# Editing a nanobody against a ribonuclease P protein

The target is the ribonuclease P protein component from Flavobacteriaceae.

Target sequence: MNYRFPKEEKLKSKKCVELLFSEGAAVTKFPLRLVFIATDLPKNVPVQAGVSVAKRRFKKAVTRNHIKRLMREAYRLHKNEVFNRISTSYAFMFLYIGKQEPTFEEIDASMTRLLEKFIEKIDATNTLEN

Starting nanobody, numbered sequentially along its chain: QVQLVESGGGSVQAGGSLRLSCAASGVLDGIRNMGWFRQAPGKQREFVAAINLSSGSTYYADSVKGRFTITRDNAKNTMYLQMDSLKPEDTAVYYCNANIFRSPTRVDQYWGQGTQVTVSS

Folding the sequences together gives this model.
Amino acid sequence: MNYRFPKEEKLKSKKCVELLFSEGAAVTKFPLRLVFIATDLPKNVPVQAGVSVAKRRFKKAVTRNHIKRLMREAYRLHKNEVFNRISTSYAFMFLYIGKQEPTFEEIDASMTRLLEKFIEKIDATNTLEN
Amino acid sequence: QVQLVESGGGSVQAGGSLRLSCAASGVLDGIRNMGWFRQAPGKQREFVAAINLSSGSTYYADSVKGRFTITRDNAKNTMYLQMDSLKPEDTAVYYCNANIFRSPTRVDQYWGQGTQVTVSS
């Protein structure tokens, strides 16, 4: 299992981020929300992912960067549960929607359930008859 | 609307090779990605390989990188999985998969009925 979060898996396209927020679907497990779209990606990767923490909720950059680090850490530990279940490409944006600075344990538990909800949601489009 | 038919499965000794085929028919417009999954008894279905049909980009599960190669013949609407250096742990039913993007948030998935691959030691 590859637990790294390399540059190729990081979402950087401004157009893709705009599309995520204008047309994306979401799943939520407090204190995290995942916004996603199915899209072609410029690299040979199944997902490009980003993380976001709103300035209006956390004024200090050091606090926002700490939360983002926890989210990336949890993602890289669980991403293979998604990669193993999809054959098409997705762009992900993880949003921190909590009001207080979290522990890693809170983020990790939420990330685990959040990614399960993502799979459940995309599986609801289900196999069509041959 | 899309029918997928796998073929090429069978029995082989470890170290051997097999080539799986997936023929697509029906309304094929809009297929964005095709891929292979496999399911061993008592396990969840797992991703094996995928190909993006417009760019030709390929992606492989770590467990098969360097041993399996996915390709496509556009003229025949057929996707292939060349499986080399087969191991007993590759034993599974292999399913072909195709994805049509209806929107950025709606992906219709189509599946074949599967083909058995058995690798004996």
């Amino acid at each position: 299992m590859n637990y790294r979060f390399p540059k190729e898996e990081k979402l950087k396209s401004k157009k893709c981020v705009e599309l995520l927020f204008s047309e994306g679907a979401a799943v939520t497990k407090f204190p995290l929300r995942l916004v996603f779209i199915a899209t072609d990606l410029p690299k040979n990767v199944p997902v490009q992912a980003g993380v976001s923490v709103a300035k209006r909720r956390f004024k200090k950059a050091v606090t926002r960067n700490h939360i983002k680090r926890l989210m990336r850490e949890a993602y890289r530990l669980h991403k293979n549960e998604v990669f193993n279940r999809i054959s098409t490409s997705y762009a992900f944006m993880f949003l921190y929607i909590g009001k207080q600075e979290p522990t890693f344990e809170e983020i990790d538990a939420s990330m685990t359930r959040l990614l399960e909800k993502f799979i459940e949601k995309i599986d609801a489009t289900n196999t069509l008859e041959n | 609307q899309v029918q997928l038919v796998e073929s090429g499965g069978g029995s082989v000794q470890a170290g051997g090779s097999l080539r799986l085929s997936c023929a697509a028919s029906g309304v094929l417009d809009g297929i964005r990605n095709m891929g292979w999954f496999r399911q061993a008894p008592g396990k969840q279905r797992e991703f094996v390989a995928a190909i993006n049909l417009s760019s030709g980009s390929t992606y492989y599960a770590d467990s098969v990188k360097g041993r399996f190669t996915i390709t496509r013949d556009n003229a025949k609407n057929t996707m292939y999985l060349q499986m080399d250096s087969l191991k007993p742990e590759d034993t599974a039913v292999y399913y072909c998969n195709a994805n049509i993007f209806r929107s950025p948030t709606r992906v219709d998935q189509y599946w074949g009925q599967g083909t058995q691959v058995t690798v004996s030691s």

All structures and binding effects here are computed predictions, not measurements.

## Variant 1: N52V and Y59H

Basically, N52V with Y59H pushes predicted binding sharply downward. In the binder's CDR2 loop, Asn52 hydrogen-bonds to target Asp40 and Tyr59 rests against target Pro46. Valine's side chain cannot make that bond, and histidine offers a smaller ring. Either could matter, but the variant has no reliable pose to inspect.

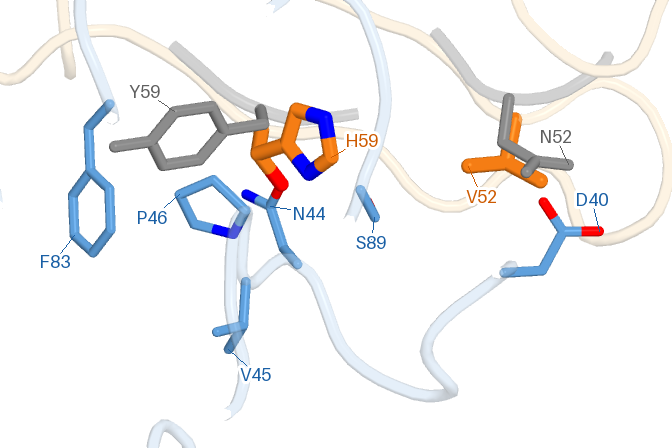
N52V and Y59H near target Asp40 and Pro46, with old side chains gray, new ones orange and target residues blue. These views use one predicted model apiece and draw its polar contacts as dashes; the text goes by what most predictions agree on, which may be fewer bonds.

## Variant 2: R32K and Y59V

R32K with Y59V yields a binder predicted to grip less firmly than the running best. Arg32 in CDR1 forms a salt bridge with target Asp40, which lysine, despite sharing its charge, only grazes. Val59 loses the contact with target Pro46. Both replacements may simply lack the reach.

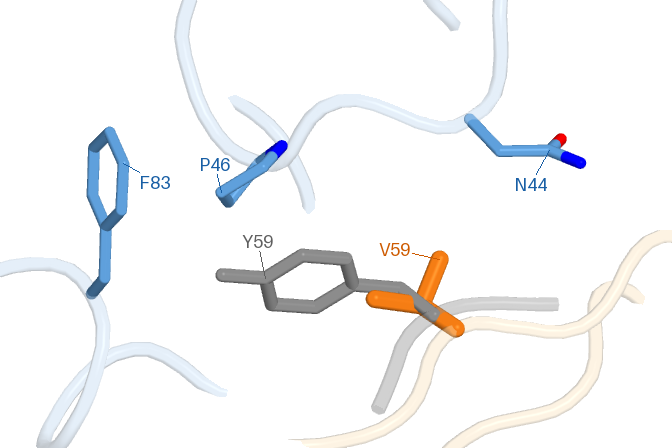
Y59V beside target Asn44, Pro46 and Phe83.

## Variant 3: P104G and D108V

The binder with P104G and D108V is a much weaker predicted hit than the running best. In CDR3, Gly104 keeps proline's backbone hydrogen bond to target Ala38 but gives up its packing against Glu23 and Ile37. Position 108 shifts from target Leu128 to Glu129. Some contacts appear elsewhere, while binder Asn99 loses its bond to target Ser87. Glycine may loosen a loop that proline holds in shape.

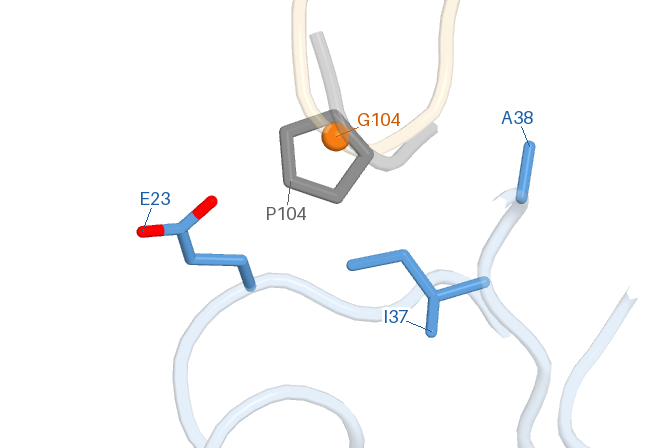
P104G beside target Glu23, Ile37 and Ala38.

## Variant 4: S57T and N97R

S57T with N97R drives predicted binding steeply downward. Binder Ser57 only brushes target Asn44, whereas Asn97 hydrogen-bonds to target Ser87. A long, charged arginine may not fit that spot, though the new contacts are too uncertain to tell.

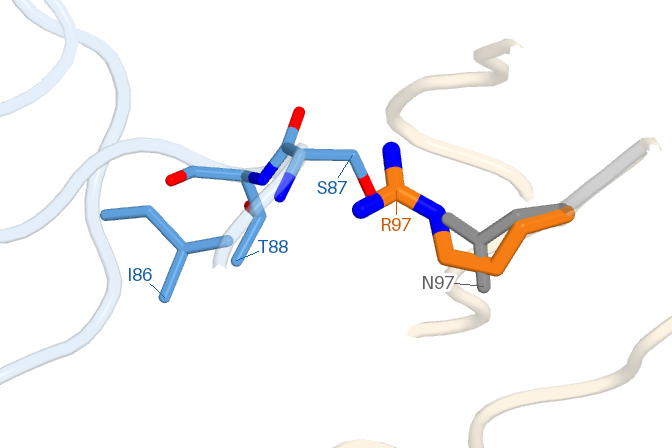
N97R overlaid on the earlier pose, near target Ile86, Ser87 and Thr88.

## Variant 5: V107M and Y110F

V107M with Y110F yields a far looser modelled grip than the running best. In CDR3, Val107 skims target Ala38, Tyr90 and Thr125, and Tyr110 leans on target Leu128. The edits lengthen one side chain and strip the other's hydroxyl. No dependable pose emerges, and the old contacts do not explain why.

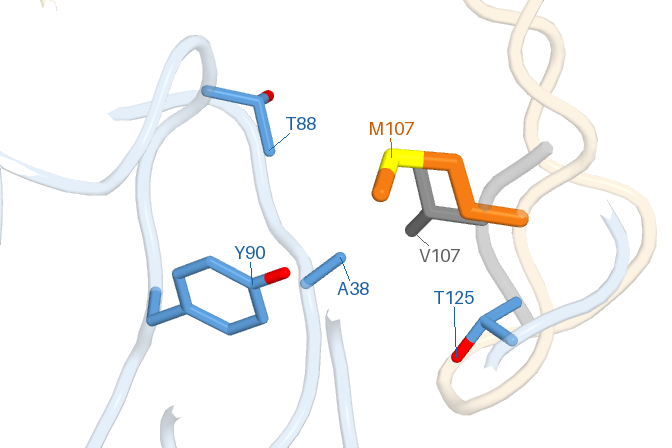
V107M among target Ala38, Thr88, Tyr90 and Thr125.

## Variant 6: R32G and Y110R

With R32G and Y110R, the binder is expected to be a far weaker hit. Glycine cannot form the salt bridge to target Asp40, and arginine replaces the ring against target Leu128 with a flexible, charged chain. Disturbing both loops may be why the binder cannot be placed reliably.

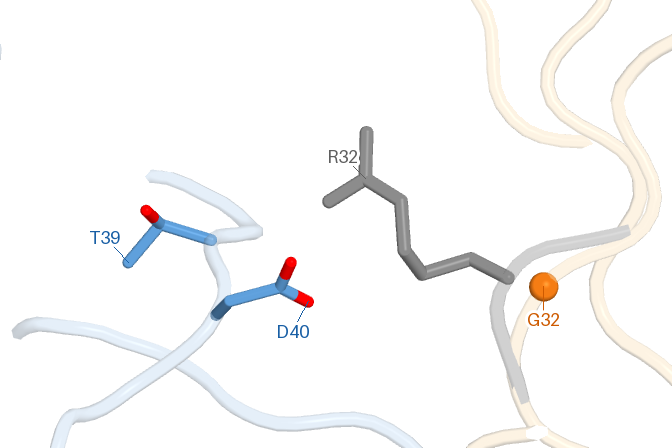
R32G overlaid on the earlier pose, beside target Thr39 and Asp40.

## Variant 7: S54R and V107Y

Basically, S54R with V107Y sends computed binding a long way downward. Both original residues make only glancing contact, Ser54 with target Asp40 and Val107 around target Tyr90. Much bulkier replacements could crowd the interface, but there is no trustworthy pose to confirm it.

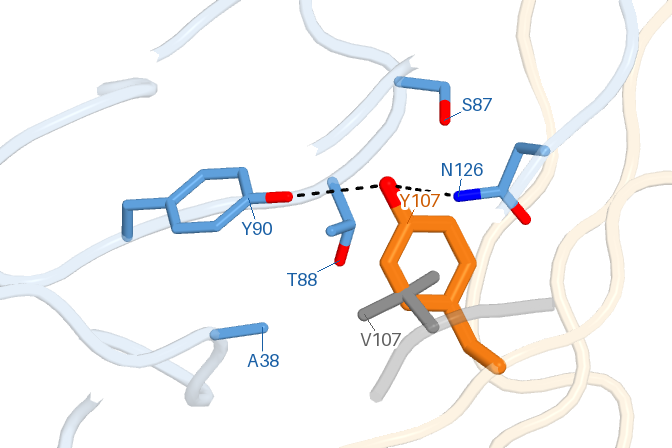
V107Y near target Ala38, Thr88 and Tyr90.

## Variant 8: F101H and P104Y

F101H with P104Y yields a binder predicted to grip much less firmly. In CDR3, Phe101 lies against target Ala38, Thr39 and Thr88, with Pro104 bonded to the same strand. The new pose is uncertain. Plausibly, histidine supplies less hydrophobic surface, while tyrosine adds bulk and removes proline's backbone constraint.

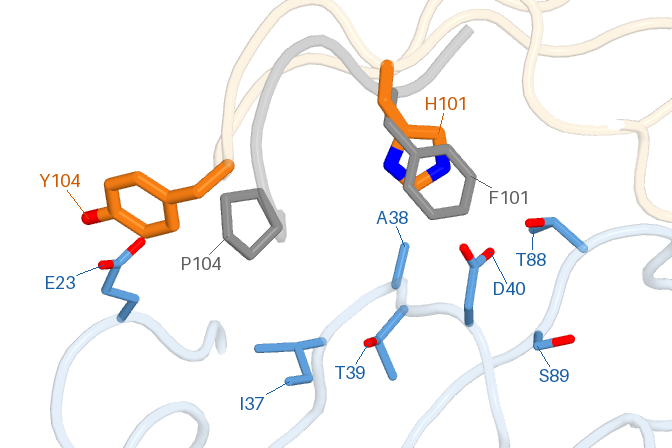
F101H and P104Y overlaid on the earlier pose, near target Ile37, Ala38 and Thr88.

## Variant 9: S57P and F101G

The binder with S57P and F101G is a much weaker modelled hit than the running best. Glycine removes the entire ring covering target Ala38, Thr39 and Thr88, and proline may distort CDR2 near target Asn44. Either could explain the lack of a convincing pose.

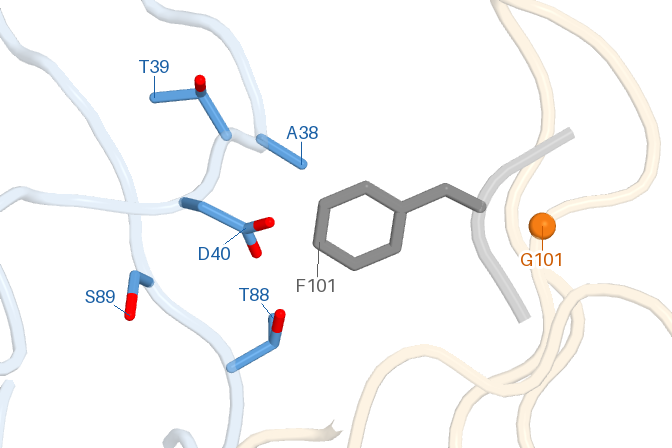
F101G overlaid on the earlier pose, near target Ala38, Thr39 and Thr88.

## Variant 10: N99R and F101M

N99R with F101M pushes expected binding far downward. Binder Asn99, which hydrogen-bonds to target Ser87, becomes long and charged, while position 101 trades its flat ring for a flexible chain. Poor shape matching is a possible cause, though the new contacts are unresolved. The starting nanobody remains the running best.

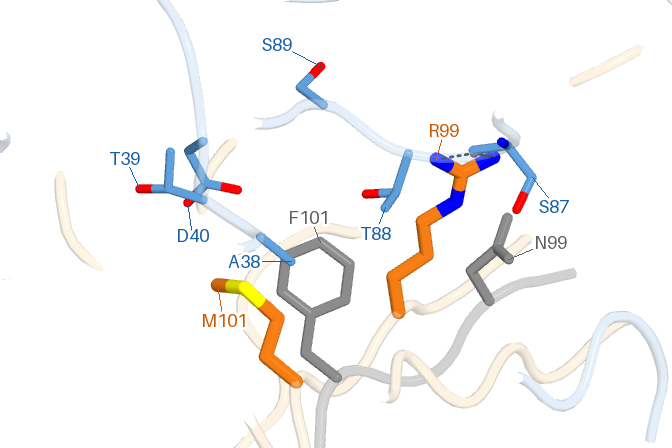
N99R and F101M near target Ala38, Ser87 and Thr88.

## Variant 11: S54G and Q109T

S54G with Q109T yields a binder predicted to grip more firmly than the running best. Gly54 drops a faint contact with target Asp40. Thr109, like the glutamine before it, skims target Asn126, Thr127 and Leu128, and now also brushes Ser87. Such light contacts do not explain the gain. Both edits carry forward.

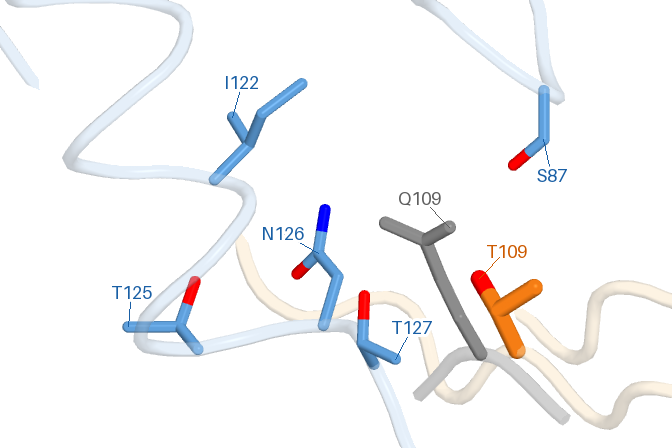
Q109T near target Ser87, Asn126 and Thr127.

## Variant 12: N97H and Y110N

With N97H and Y110N, the binder is a far weaker predicted hit than the new running best. Asn97 by now only grazes target Ser87, whereas His97 presses against it and hydrogen-bonds to its backbone. But Asn110 gives up tyrosine's packing against target Leu128, and binder Val107 loses a backbone bond to target Asn126. These and other losses may outweigh the new contacts, and neither edit is kept.

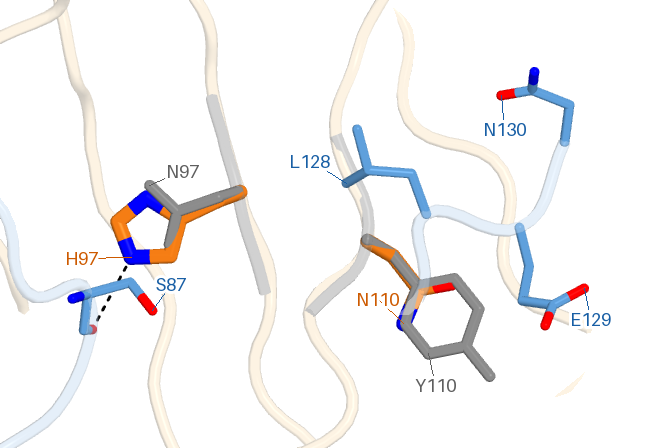
N97H and Y110N near target Ser87, Leu128 and Glu129.

## Variant 13: F101W and D108V

Basically, F101W with D108V pushes predicted binding upward. Trp101 still covers target Ala38 and Thr39, extends to Asp40 and hydrogen-bonds to Thr88. Its larger ring system carries an NH donor that phenylalanine lacks. Position 108 moves from target Leu128 to Glu129, where shedding a negative charge may help. Binder Asn33 and Thr109 also gain bonds to target Ser87.

D108V appeared in variant 3 too, with the opposite outcome, but neither edit is tested alone. Both carry forward.

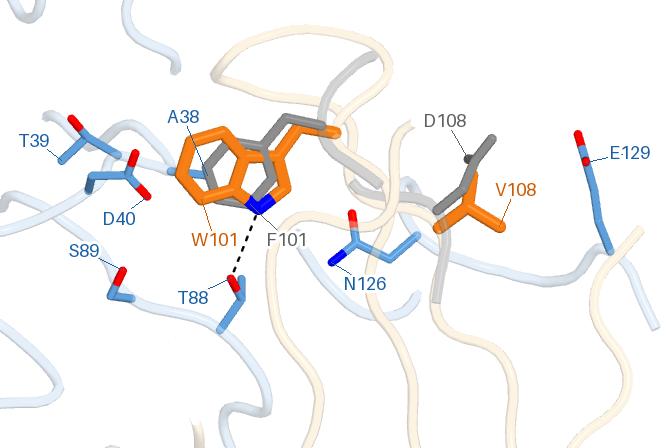
F101W and D108V near target Ala38, Asp40, Thr88 and Glu129.

## Variant 14: N33F and T58S

N33F with T58S yields a looser computed grip than the running best. In CDR1, Asn33 hydrogen-bonds to target Thr88 and the Ser87 backbone. Phe33 sits against target Thr88 and Ser89 without either bond, and binder Phe37 and Asn99 lose packing nearby, which suggests crowding. Position 58 just brushes target Asn44 either way. Both edits are dropped.

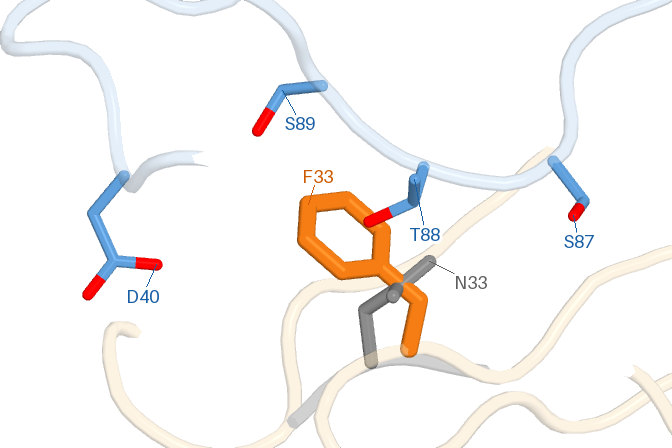
N33F beside target Ser87, Thr88 and Ser89.

## Variant 15: N33S and S57N

The binder with N33S and S57N is a stronger predicted hit than the running best. Ser33 keeps only the hydrogen bond to target Thr88. Asn57 swaps serine's bond to target Asn44 for one to the Leu41 backbone, while resting against Asn44. Binder Asn52 and Ser55 gain bonds to target Ser89 and Asp40, respectively. A better-seated CDR2 may more than offset the loss of binder Arg32's salt bridge. Both edits are kept.

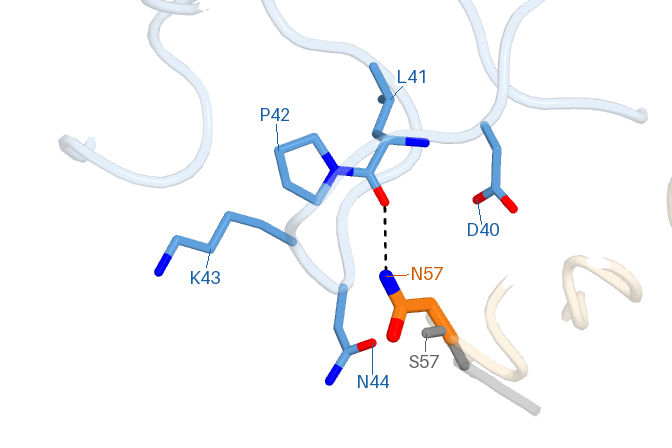
S57N beside the target loop from Asp40 to Asn44.

## What this target wants from a binder

The overall best is variant 15, carrying N33S, S54G, S57N, F101W, D108V and Q109T. It is predicted to bind far better than the start, with a confidently modelled interface.

Final sequence: QVQLVESGGGSVQAGGSLRLSCAASGVLDGIRSMGWFRQAPGKQREFVAAINLGSGNTYYADSVKGRFTITRDNAKNTMYLQMDSLKPEDTAVYYCNANIWRSPTRVVTYWGQGTQVTVSS

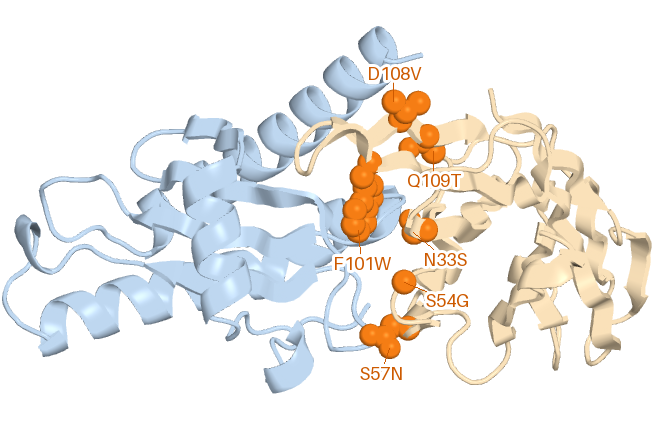
The final complex, with the target pale blue, the binder pale orange and side chains that differ from the start as orange spheres.

The predictions favor compact polar side chains facing two target loops. Binder Ser33, Asn99 and Thr109 hydrogen-bond to target Ser87 or Thr88, while binder Asn52, Ser55 and Asn57 engage the stretch from Asp40 to Asn44.

Around these bonds, they favor well-placed rings: binder Trp101 over target Ala38 to Asp40, Pro104 against target Ile37, Tyr59 against target Pro46, and framework Phe37 and Phe47 along target Asn84 to Ser87. Target Glu129 takes packing from binder Val108 and a salt bridge from Arg106.

The predictions argue against extra bulk at binder positions 33, 54, 97, 99 and 107, smaller residues at 59 or 101, and replacing Asn52, Pro104 or Tyr110. Because every variant pairs two edits, each single-position preference remains an inference.